# Antibody Fv variants against Abyssibacter DOPA 4,5-dioxygenase

The target was DOPA 4,5-dioxygenase from Abyssibacter.

Target sequence: MIVQAASHPAWFHLHIYFDAQTQATARQLRQQILMEDWPLAYVGTLIPHAIGPHPRPMFELHAASAHLDAVCARLEARRGPHSVLIHPVQADEYAAHTRDARWLGPALALRLDRL

Starting Fv, with heavy chain (HC) and light chain (LC) each numbered sequentially: VH: QVQLQESGPGLVKPSETLSLTCTVSGGSVSTENVAWGWIRQPPGKGLEWIGSILHSGSTLYNPSLKSRVTISVDTSKNQFSLKMNSMTAADTAVYYCARFRSIYINPVLVLLPTRNTYWGQGTLVTVSS VL: QSALTQPPSVSGAPGQRVAISCTGSSANISEDSEVHWYQQLPRTAPKLLIYGNNFRASGVPDRFSGSQSGTSASLVITGLQPEDEADYFCQSFDRSLGAIVFGTGTKVTVL

A model of the two together, with the target as the first chain:
Amino acid sequence: MIVQAASHPAWFHLHIYFDAQTQATARQLRQQILMEDWPLAYVGTLIPHAIGPHPRPMFELHAASAHLDAVCARLEARRGPHSVLIHPVQADEYAAHTRDARWLGPALALRLDRL
Amino acid sequence: QVQLQESGPGLVKPSETLSLTCTVSGGSVSTENVAWGWIRQPPGKGLEWIGSILHSGSTLYNPSLKSRVTISVDTSKNQFSLKMNSMTAADTAVYYCARFRSIYINPVLVLLPTRNTYWGQGTLVTVSS
Amino acid sequence: QSALTQPPSVSGAPGQRVAISCTGSSANISEDSEVHWYQQLPRTAPKLLIYGNNFRASGVPDRFSGSQSGTSASLVITGLQPEDEADYFCQSFDRSLGAIVFGTGTKVTVL
Repeated sequence: MIVQAASHPAWFHLHIYFDAQTQATARQLRQQILMEDWPLAYVGTLIPHAIGPHPRPMFELHAASAHLDAVCARLEARRGPHSVLIHPVQADEYAAHTRDARWLGPALALRLDRL
Repeated sequence: QVQLQESGPGLVKPSETLSLTCTVSGGSVSTENVAWGWIRQPPGKGLEWIGSILHSGSTLYNPSLKSRVTISVDTSKNQFSLKMNSMTAADTAVYYCARFRSIYINPVLVLLPTRNTYWGQGTLVTVSS
Repeated sequence: QSALTQPPSVSGAPGQRVAISCTGSSANISEDSEVHWYQQLPRTAPKLLIYGNNFRASGVPDRFSGSQSGTSASLVITGLQPEDEADYFCQSFDRSLGAIVFGTGTKVTVL
């Protein structure tokens, strides 16, 4: 059965990238997100290494479609040096991480062969 | 601004059921990613979390109290409630209602305070014949 | 049931520094389980003082600060004042129990 891409994604994942030199500021940002009542259902732990398609350490957030704009506006104001990948949750993961993805700050070269 | 106020009887007889209500104003009990909780404090002692109810209707209970506690929501009155069965003198305490944020922190659902204090003033419940 | 451990009391003269420890386990104090602190004045409800290890709640003076390292956390009061005499409780979330846990409480006495 061919998996059909969602025409109206219900969820978005946001990935906030860091490196060894910026891990402390990523942790601070994550604490702020947790404690300032952002409209999120999920905040991931810091992953201190590359994993899957992600070429650098990161932590992730899950936002419902209805809240995505508010979360992105807060991130644009608060992210500092951290690049953010924003992608829909959908069956076509390649399109989610390429065509349908957004970036705040500099885009990174994803490891797309690891999807 | 969200405010919480406990109400209910101050005296309960041993073996009977405590029933307390928390009235929420300045916000909705149906607010997403929020948990509504009960905490108690025996006189001169520390704080003990009793349980919480999420906007979804899911409940989390202190394992040591779970068998005798029920927490519920009445959205039409913007209230949530505590029932605790089989009360004993050891259950004499000040009972507080409180609001927490509920959120997944990979992969566990956790309850957190937020920047503002969202606790009621507390109500003393004495268990005595 | 599971509680975070605090000293029962600490004391200091006005202007001094006091520190209150909060000790737990990896299930309830870690990078993924931050520590929060409450001040409780006599016959009042607890008031949030510090959240997320080191953020001050609204209206809390900067002489209050918090930190977390490993499975322990600390609340520090500098420039101790008479109005700081209160009970102080730490709080976290125990990820293995799925439960909010509080510290045993510390009475701060201003001499």

All structures and binding effects described here were computed, and none was measured.

## The CDRs along the target helix

Step 1 combined LC G52V and LC F55R in CDR-L2. The glycine backbone had hydrogen-bonded to target Q31, and the phenylalanine had rested against target Q31 and Q32. Computed binding went down, and the starting sequence remained the working design. The variant could not be placed reliably on the target. Crowding at the glycine site or loss of the aromatic face might have been responsible, but neither was tested alone.

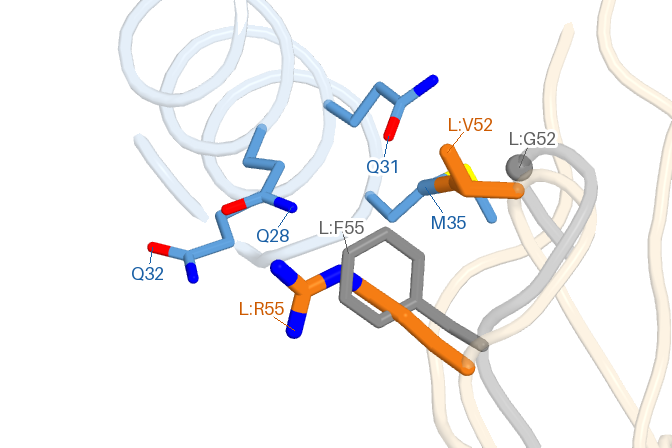
LC F55R and LC G52V are shown near target Q28, Q31, Q32 and M35, with old side chains in gray, new ones in orange and target residues in blue. Throughout, dashed lines are the polar contacts of just the one model drawn; only those that persist from model to model count as bonds in the text.

Step 2 paired HC I105P with HC L112V in CDR-H3, where the isoleucine had touched target L34 and the leucine target L34 and M35. The predicted effect was negative, and the pair was dropped. Again, no dependable model of the complex emerged. Proline may have distorted the loop, or the shorter valine may have fallen short of the hydrophobic patch.

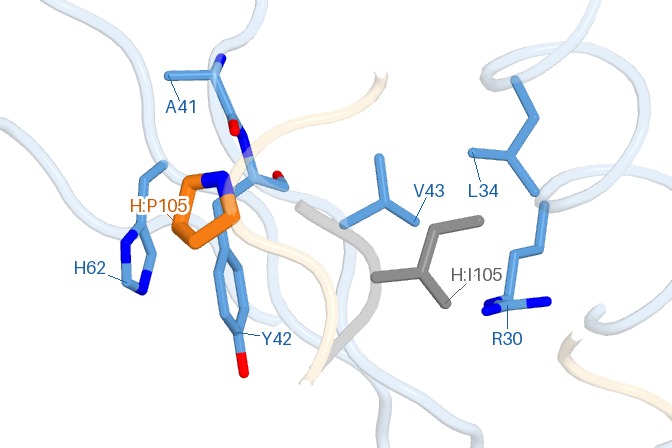
HC I105P is overlaid on the earlier design's pose, near target residues including L34, Y42 and V43.

In step 3, LC E31D shortened a CDR-L1 glutamate that had lain against target R27 and formed a salt bridge with it. Predicted binding was essentially unchanged, and the glutamate stayed. The aspartate held no consistent contact with the target, which suggested that this salt bridge contributed little.

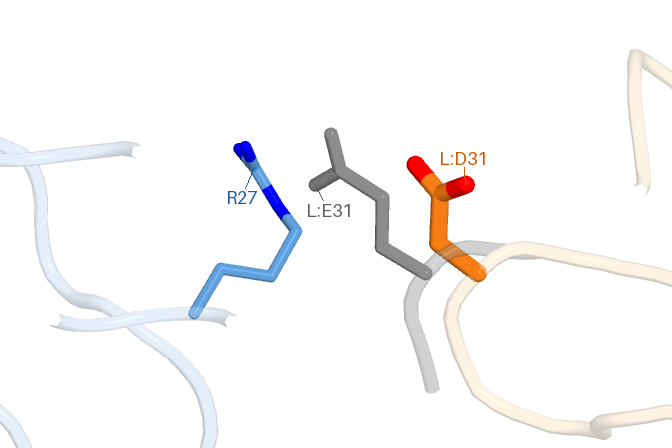
LC E31D is shown beside target R27.

Step 4 introduced LC E34F in the same loop, where the glutamate had only grazed target R30, Q31, L34 and M35. The modelled interaction got much stronger, and this variant became the working design. The new ring settled against target L34 and M35, and LC F55 also reached M35. Some packing was lost, between HC L112 and target L34, LC E31 and target R27, and LC H36 and target M35. The likely gain came from covering a hydrophobic patch with an aromatic ring in place of a carboxylate that was costly to bury.

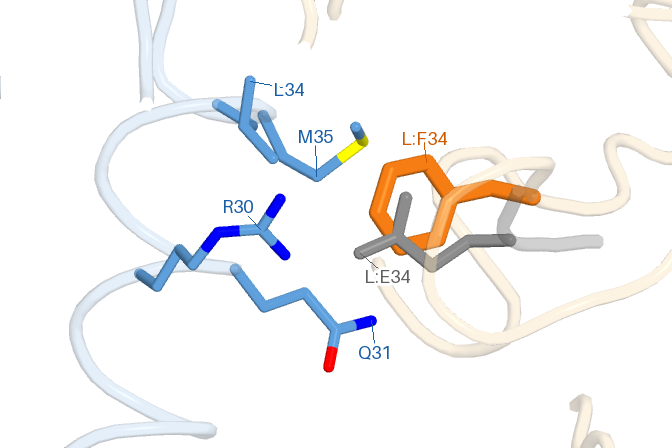
LC E34F is shown with target R30, Q31, L34 and M35.

## Around target H67 and Q31

Step 5 made HC E32V in CDR-H1. This glutamate had hydrogen-bonded to target H67 in the starting model, although it only brushed that residue in the working design. The calculation disfavored the substitution, and it was not kept. Valine found no stable contact. A loose polar interaction may have been useful here, but so faint a contact did not fully explain the loss.

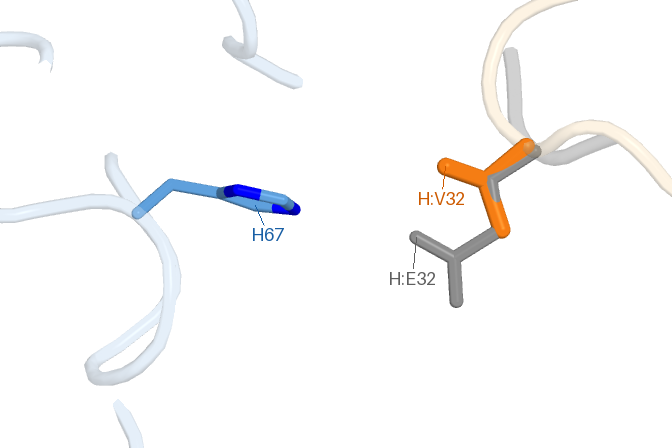
HC E32V is shown next to target H67.

Step 6, LC F34Y, added a hydroxyl to the ring that covered target L34 and M35. Computed binding stayed about level, so phenylalanine was retained. Tyrosine covered the same residues and also touched target Q31. The shared aromatic ring appeared to be what mattered.

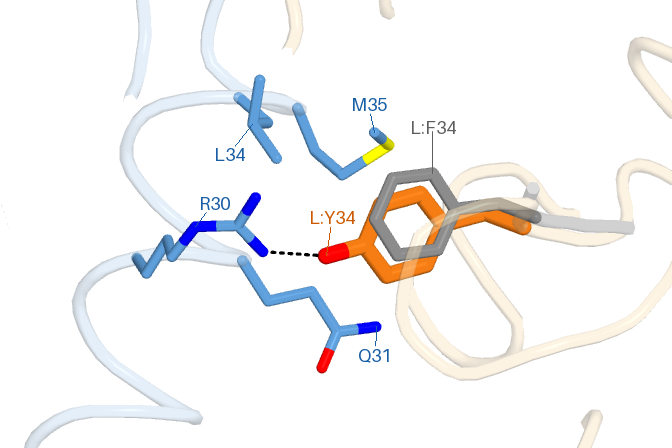
LC F34Y is shown among target R30, Q31, L34 and M35.

In step 7, LC N54K replaced a CDR-L2 asparagine that had hydrogen-bonded to target Q31. Predicted binding was reduced, and the asparagine stayed. Lysine merely skimmed target Q28 and Q31. A compact, neutral amide probably suited this glutamine better than a long, flexible cation did.

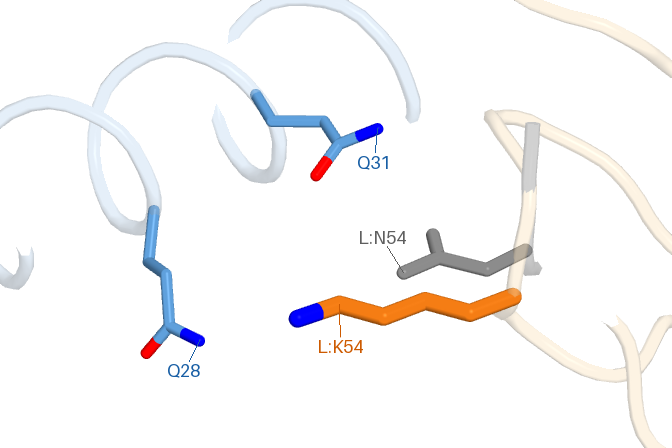
LC N54K is shown with target Q28 and Q31.

## CDR-H3 and the polar contacts at target D37 and R27

Step 8 tested HC R101M in CDR-H3. The arginine had lain against target D37, formed a salt bridge with it, and hydrogen-bonded to the backbone of target L34 and W38. Computed binding went down sharply, and the substitution was rejected. Methionine still touched D37 but made none of the polar bonds. Nearby, HC I103 lost its packing against target L40 and A41, and HC Y104 lost its backbone bond to A41. The guanidinium group seemed to anchor CDR-H3 at the end of the target helix, where backbone carbonyls and an aspartate suited a positively charged donor.

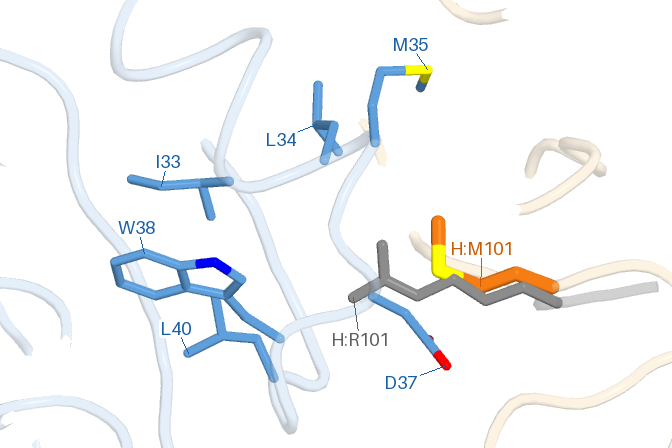
HC R101M is shown with target I33, L34, M35, D37, W38 and L40.

Step 9 made HC V110T at a CDR-H3 position that had no persistent contact with the target. The predicted effect was positive, and threonine entered the working design. It did not engage the target either, although LC E31 gained a backbone hydrogen bond to target R30. The local contacts did not explain the improvement. A polar side chain of similar shape may have acted through the loop's conformation or solvation.

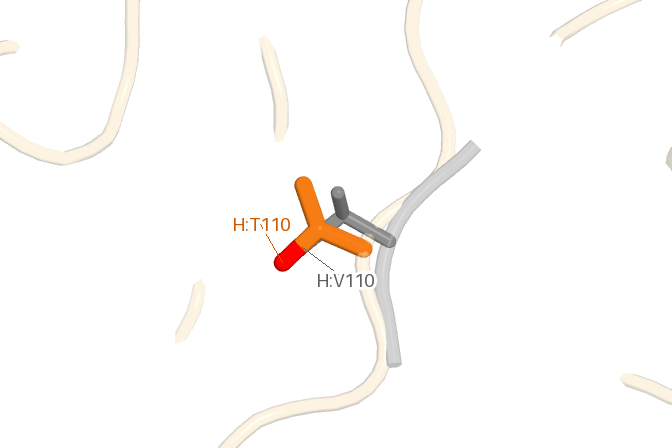
HC V110T is shown with no target residue near enough to be drawn.

Step 10 turned to CDR-L1 with LC E31W. At this stage the glutamate had both packing and a salt bridge with target R27, along with the backbone bond to target R30. The calculation showed no clear preference, and the working design stood. Tryptophan preserved the packing and the backbone bond without the salt bridge. As with aspartate in step 3, that ion pair looked dispensable.

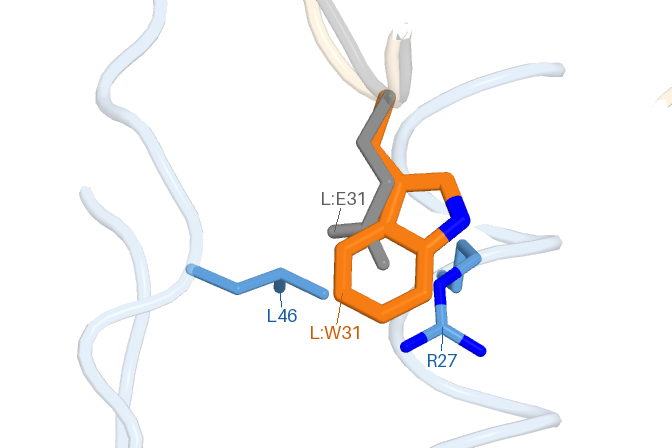
LC E31W is shown near target R27 and L46.

In step 11, HC I105V trimmed a side chain that had leaned on target L34. The modelled interaction was about as strong as before, and isoleucine was kept. Valine made only glancing contact with target R30, L34 and V43. LC H36 gained packing against target M35, while hydrogen bonds from HC R101 to the target L40 backbone and between the backbones of HC R115 and target M35 disappeared. These shifts may have offset each other, or each may have mattered little.

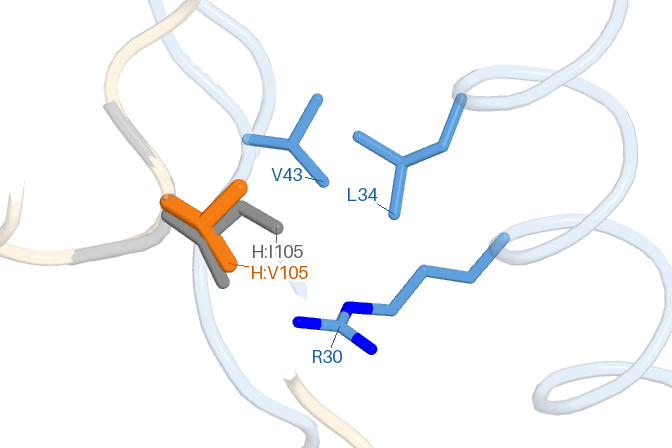
HC I105V is shown with target R30, L34 and V43.

Step 12 combined HC N116D in CDR-H3 with LC N54K. The asparagines had hydrogen-bonded to target D37 and Q31, respectively. Predicted binding was greatly reduced, and neither substitution was carried forward. The aspartate had no lasting target contact, and the lysine scarcely reached Q31. HC T114 also lost its hydrogen bond to D37 and its packing against target M35, and HC R101 lost its bond to the target L40 backbone. LC N54K had already been unfavorable alone in an earlier background. The larger drop here suggested an added cost from placing a negative charge near target D37.

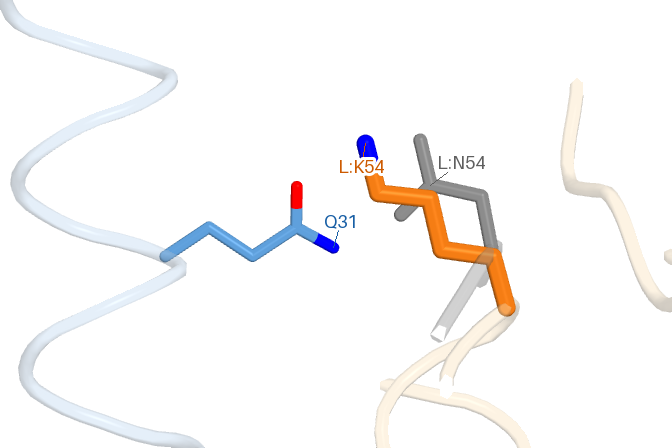
LC N54K is shown beside target Q31.

## The target A41–V43 segment and the neighboring helix

Step 13 paired HC I103V with HC N106G in CDR-H3. The isoleucine had contacted target L34, L40, A41 and Y42. The asparagine had touched and hydrogen-bonded to target Y42, while its backbone bonded to that of target V43. The calculation strongly favored the pair, and both joined the working design. Valine kept the contacts with L34 and Y42, and glycine kept the backbone bond. Elsewhere, HC N33 lost its bond to the target L40 backbone, and HC T114 lost its packing against target M35 and its bond to target D37. These reduced contacts did not account for the gain. Smaller residues may have let the loop meet the target backbone with less strain, but neither substitution could be credited separately.

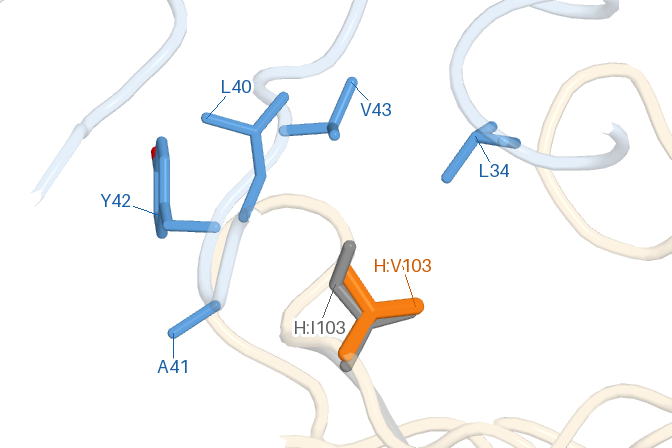
HC I103V is shown with target L34, L40, A41, Y42 and V43.

Step 14 made HC V103F together with LC N54S. The valine had sat against target L34 and Y42, while the asparagine by now had only marginal contact with target Q31. The modelled interaction got much weaker, and both were discarded. Phenylalanine touched target L34, A41 and V43 but not Y42, and serine made no regular contact. HC R101 lost its bonds to the backbone of target I33 and L40. The bulky ring may have displaced this anchor, although a cost from the serine could not be excluded.

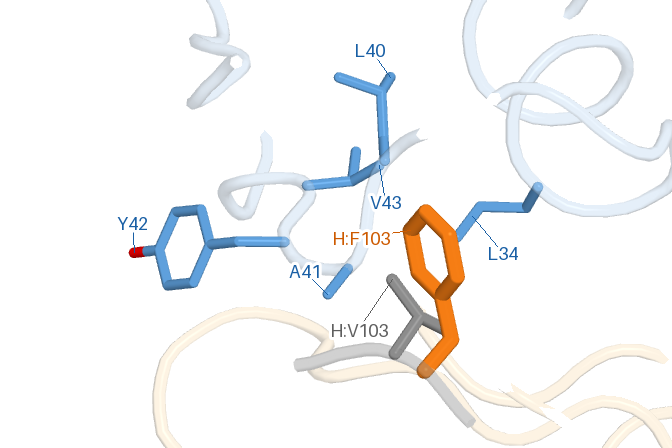
HC V103F is shown among target L34, L40, A41, Y42 and V43.

Step 15 combined HC Y104F and LC G52M. The tyrosine had rested on target Y42 and paired its backbone with those of target A41 and V43, while the glycine backbone had bonded to target Q31. Computed binding went down, leaving the working design as it was. Both new residues preserved those contacts, and methionine also reached target L34 and M35. However, HC L112 and LC F34 lost contact with M35, and HC R101 lost its bond to the target I33 backbone. Methionine plausibly competed for an already covered patch, though the missing tyrosine hydroxyl might also have mattered.

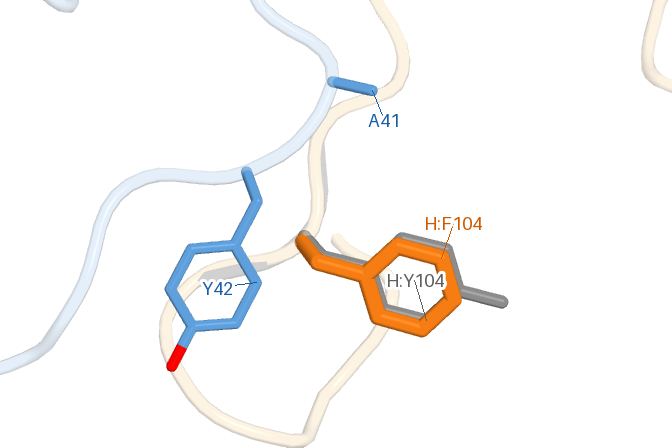
HC Y104F is shown next to target A41 and Y42.

## The interface as a whole

The best design overall came from step 13 and carried LC E34F, HC V110T, HC I103V and HC N106G. Its predicted binding was greatly improved over the start, and its interface was modelled with confidence.

Final design: VH: QVQLQESGPGLVKPSETLSLTCTVSGGSVSTENVAWGWIRQPPGKGLEWIGSILHSGSTLYNPSLKSRVTISVDTSKNQFSLKMNSMTAADTAVYYCARFRSVYIGPVLTLLPTRNTYWGQGTLVTVSS VL: QSALTQPPSVSGAPGQRVAISCTGSSANISEDSFVHWYQQLPRTAPKLLIYGNNFRASGVPDRFSGSQSGTSASLVITGLQPEDEADYFCQSFDRSLGAIVFGTGTKVTVL

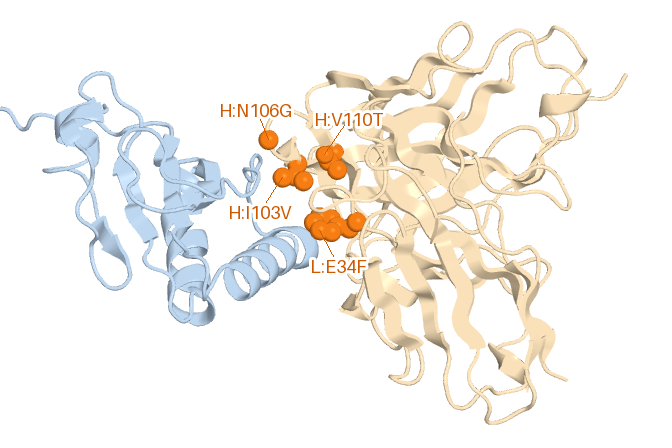
The whole final complex is shown with the target in pale blue, the binder in pale orange and the side chains that differ from the start as orange spheres.

The predictions favored hydrophobic cover over target L34 and M35, supplied by phenylalanine or tyrosine at LC 34 alongside HC I105, HC L112, LC Y51 and LC F55. They favored arginine at HC 101, which engaged both target D37 and the backbone at the end of the helix. Along target A41–V43, they favored backbone pairing through HC Y104 and HC G106, with the compact combination of valine at HC 103 and glycine at HC 106. Threonine was preferred to valine at HC 110 despite making no direct contact.

LC 31 tolerated very different side chains, and HC 105 tolerated valine. The salt bridge from LC D32 to target R30 was present in both the starting and final designs but was never tested. The calculations disfavored methionine at HC 101, valine at HC 32 and lysine at LC 54. Paired substitutions gave less certain warnings against added bulk at LC 52 or HC 103, proline at HC 105, and an acidic side chain near target D37.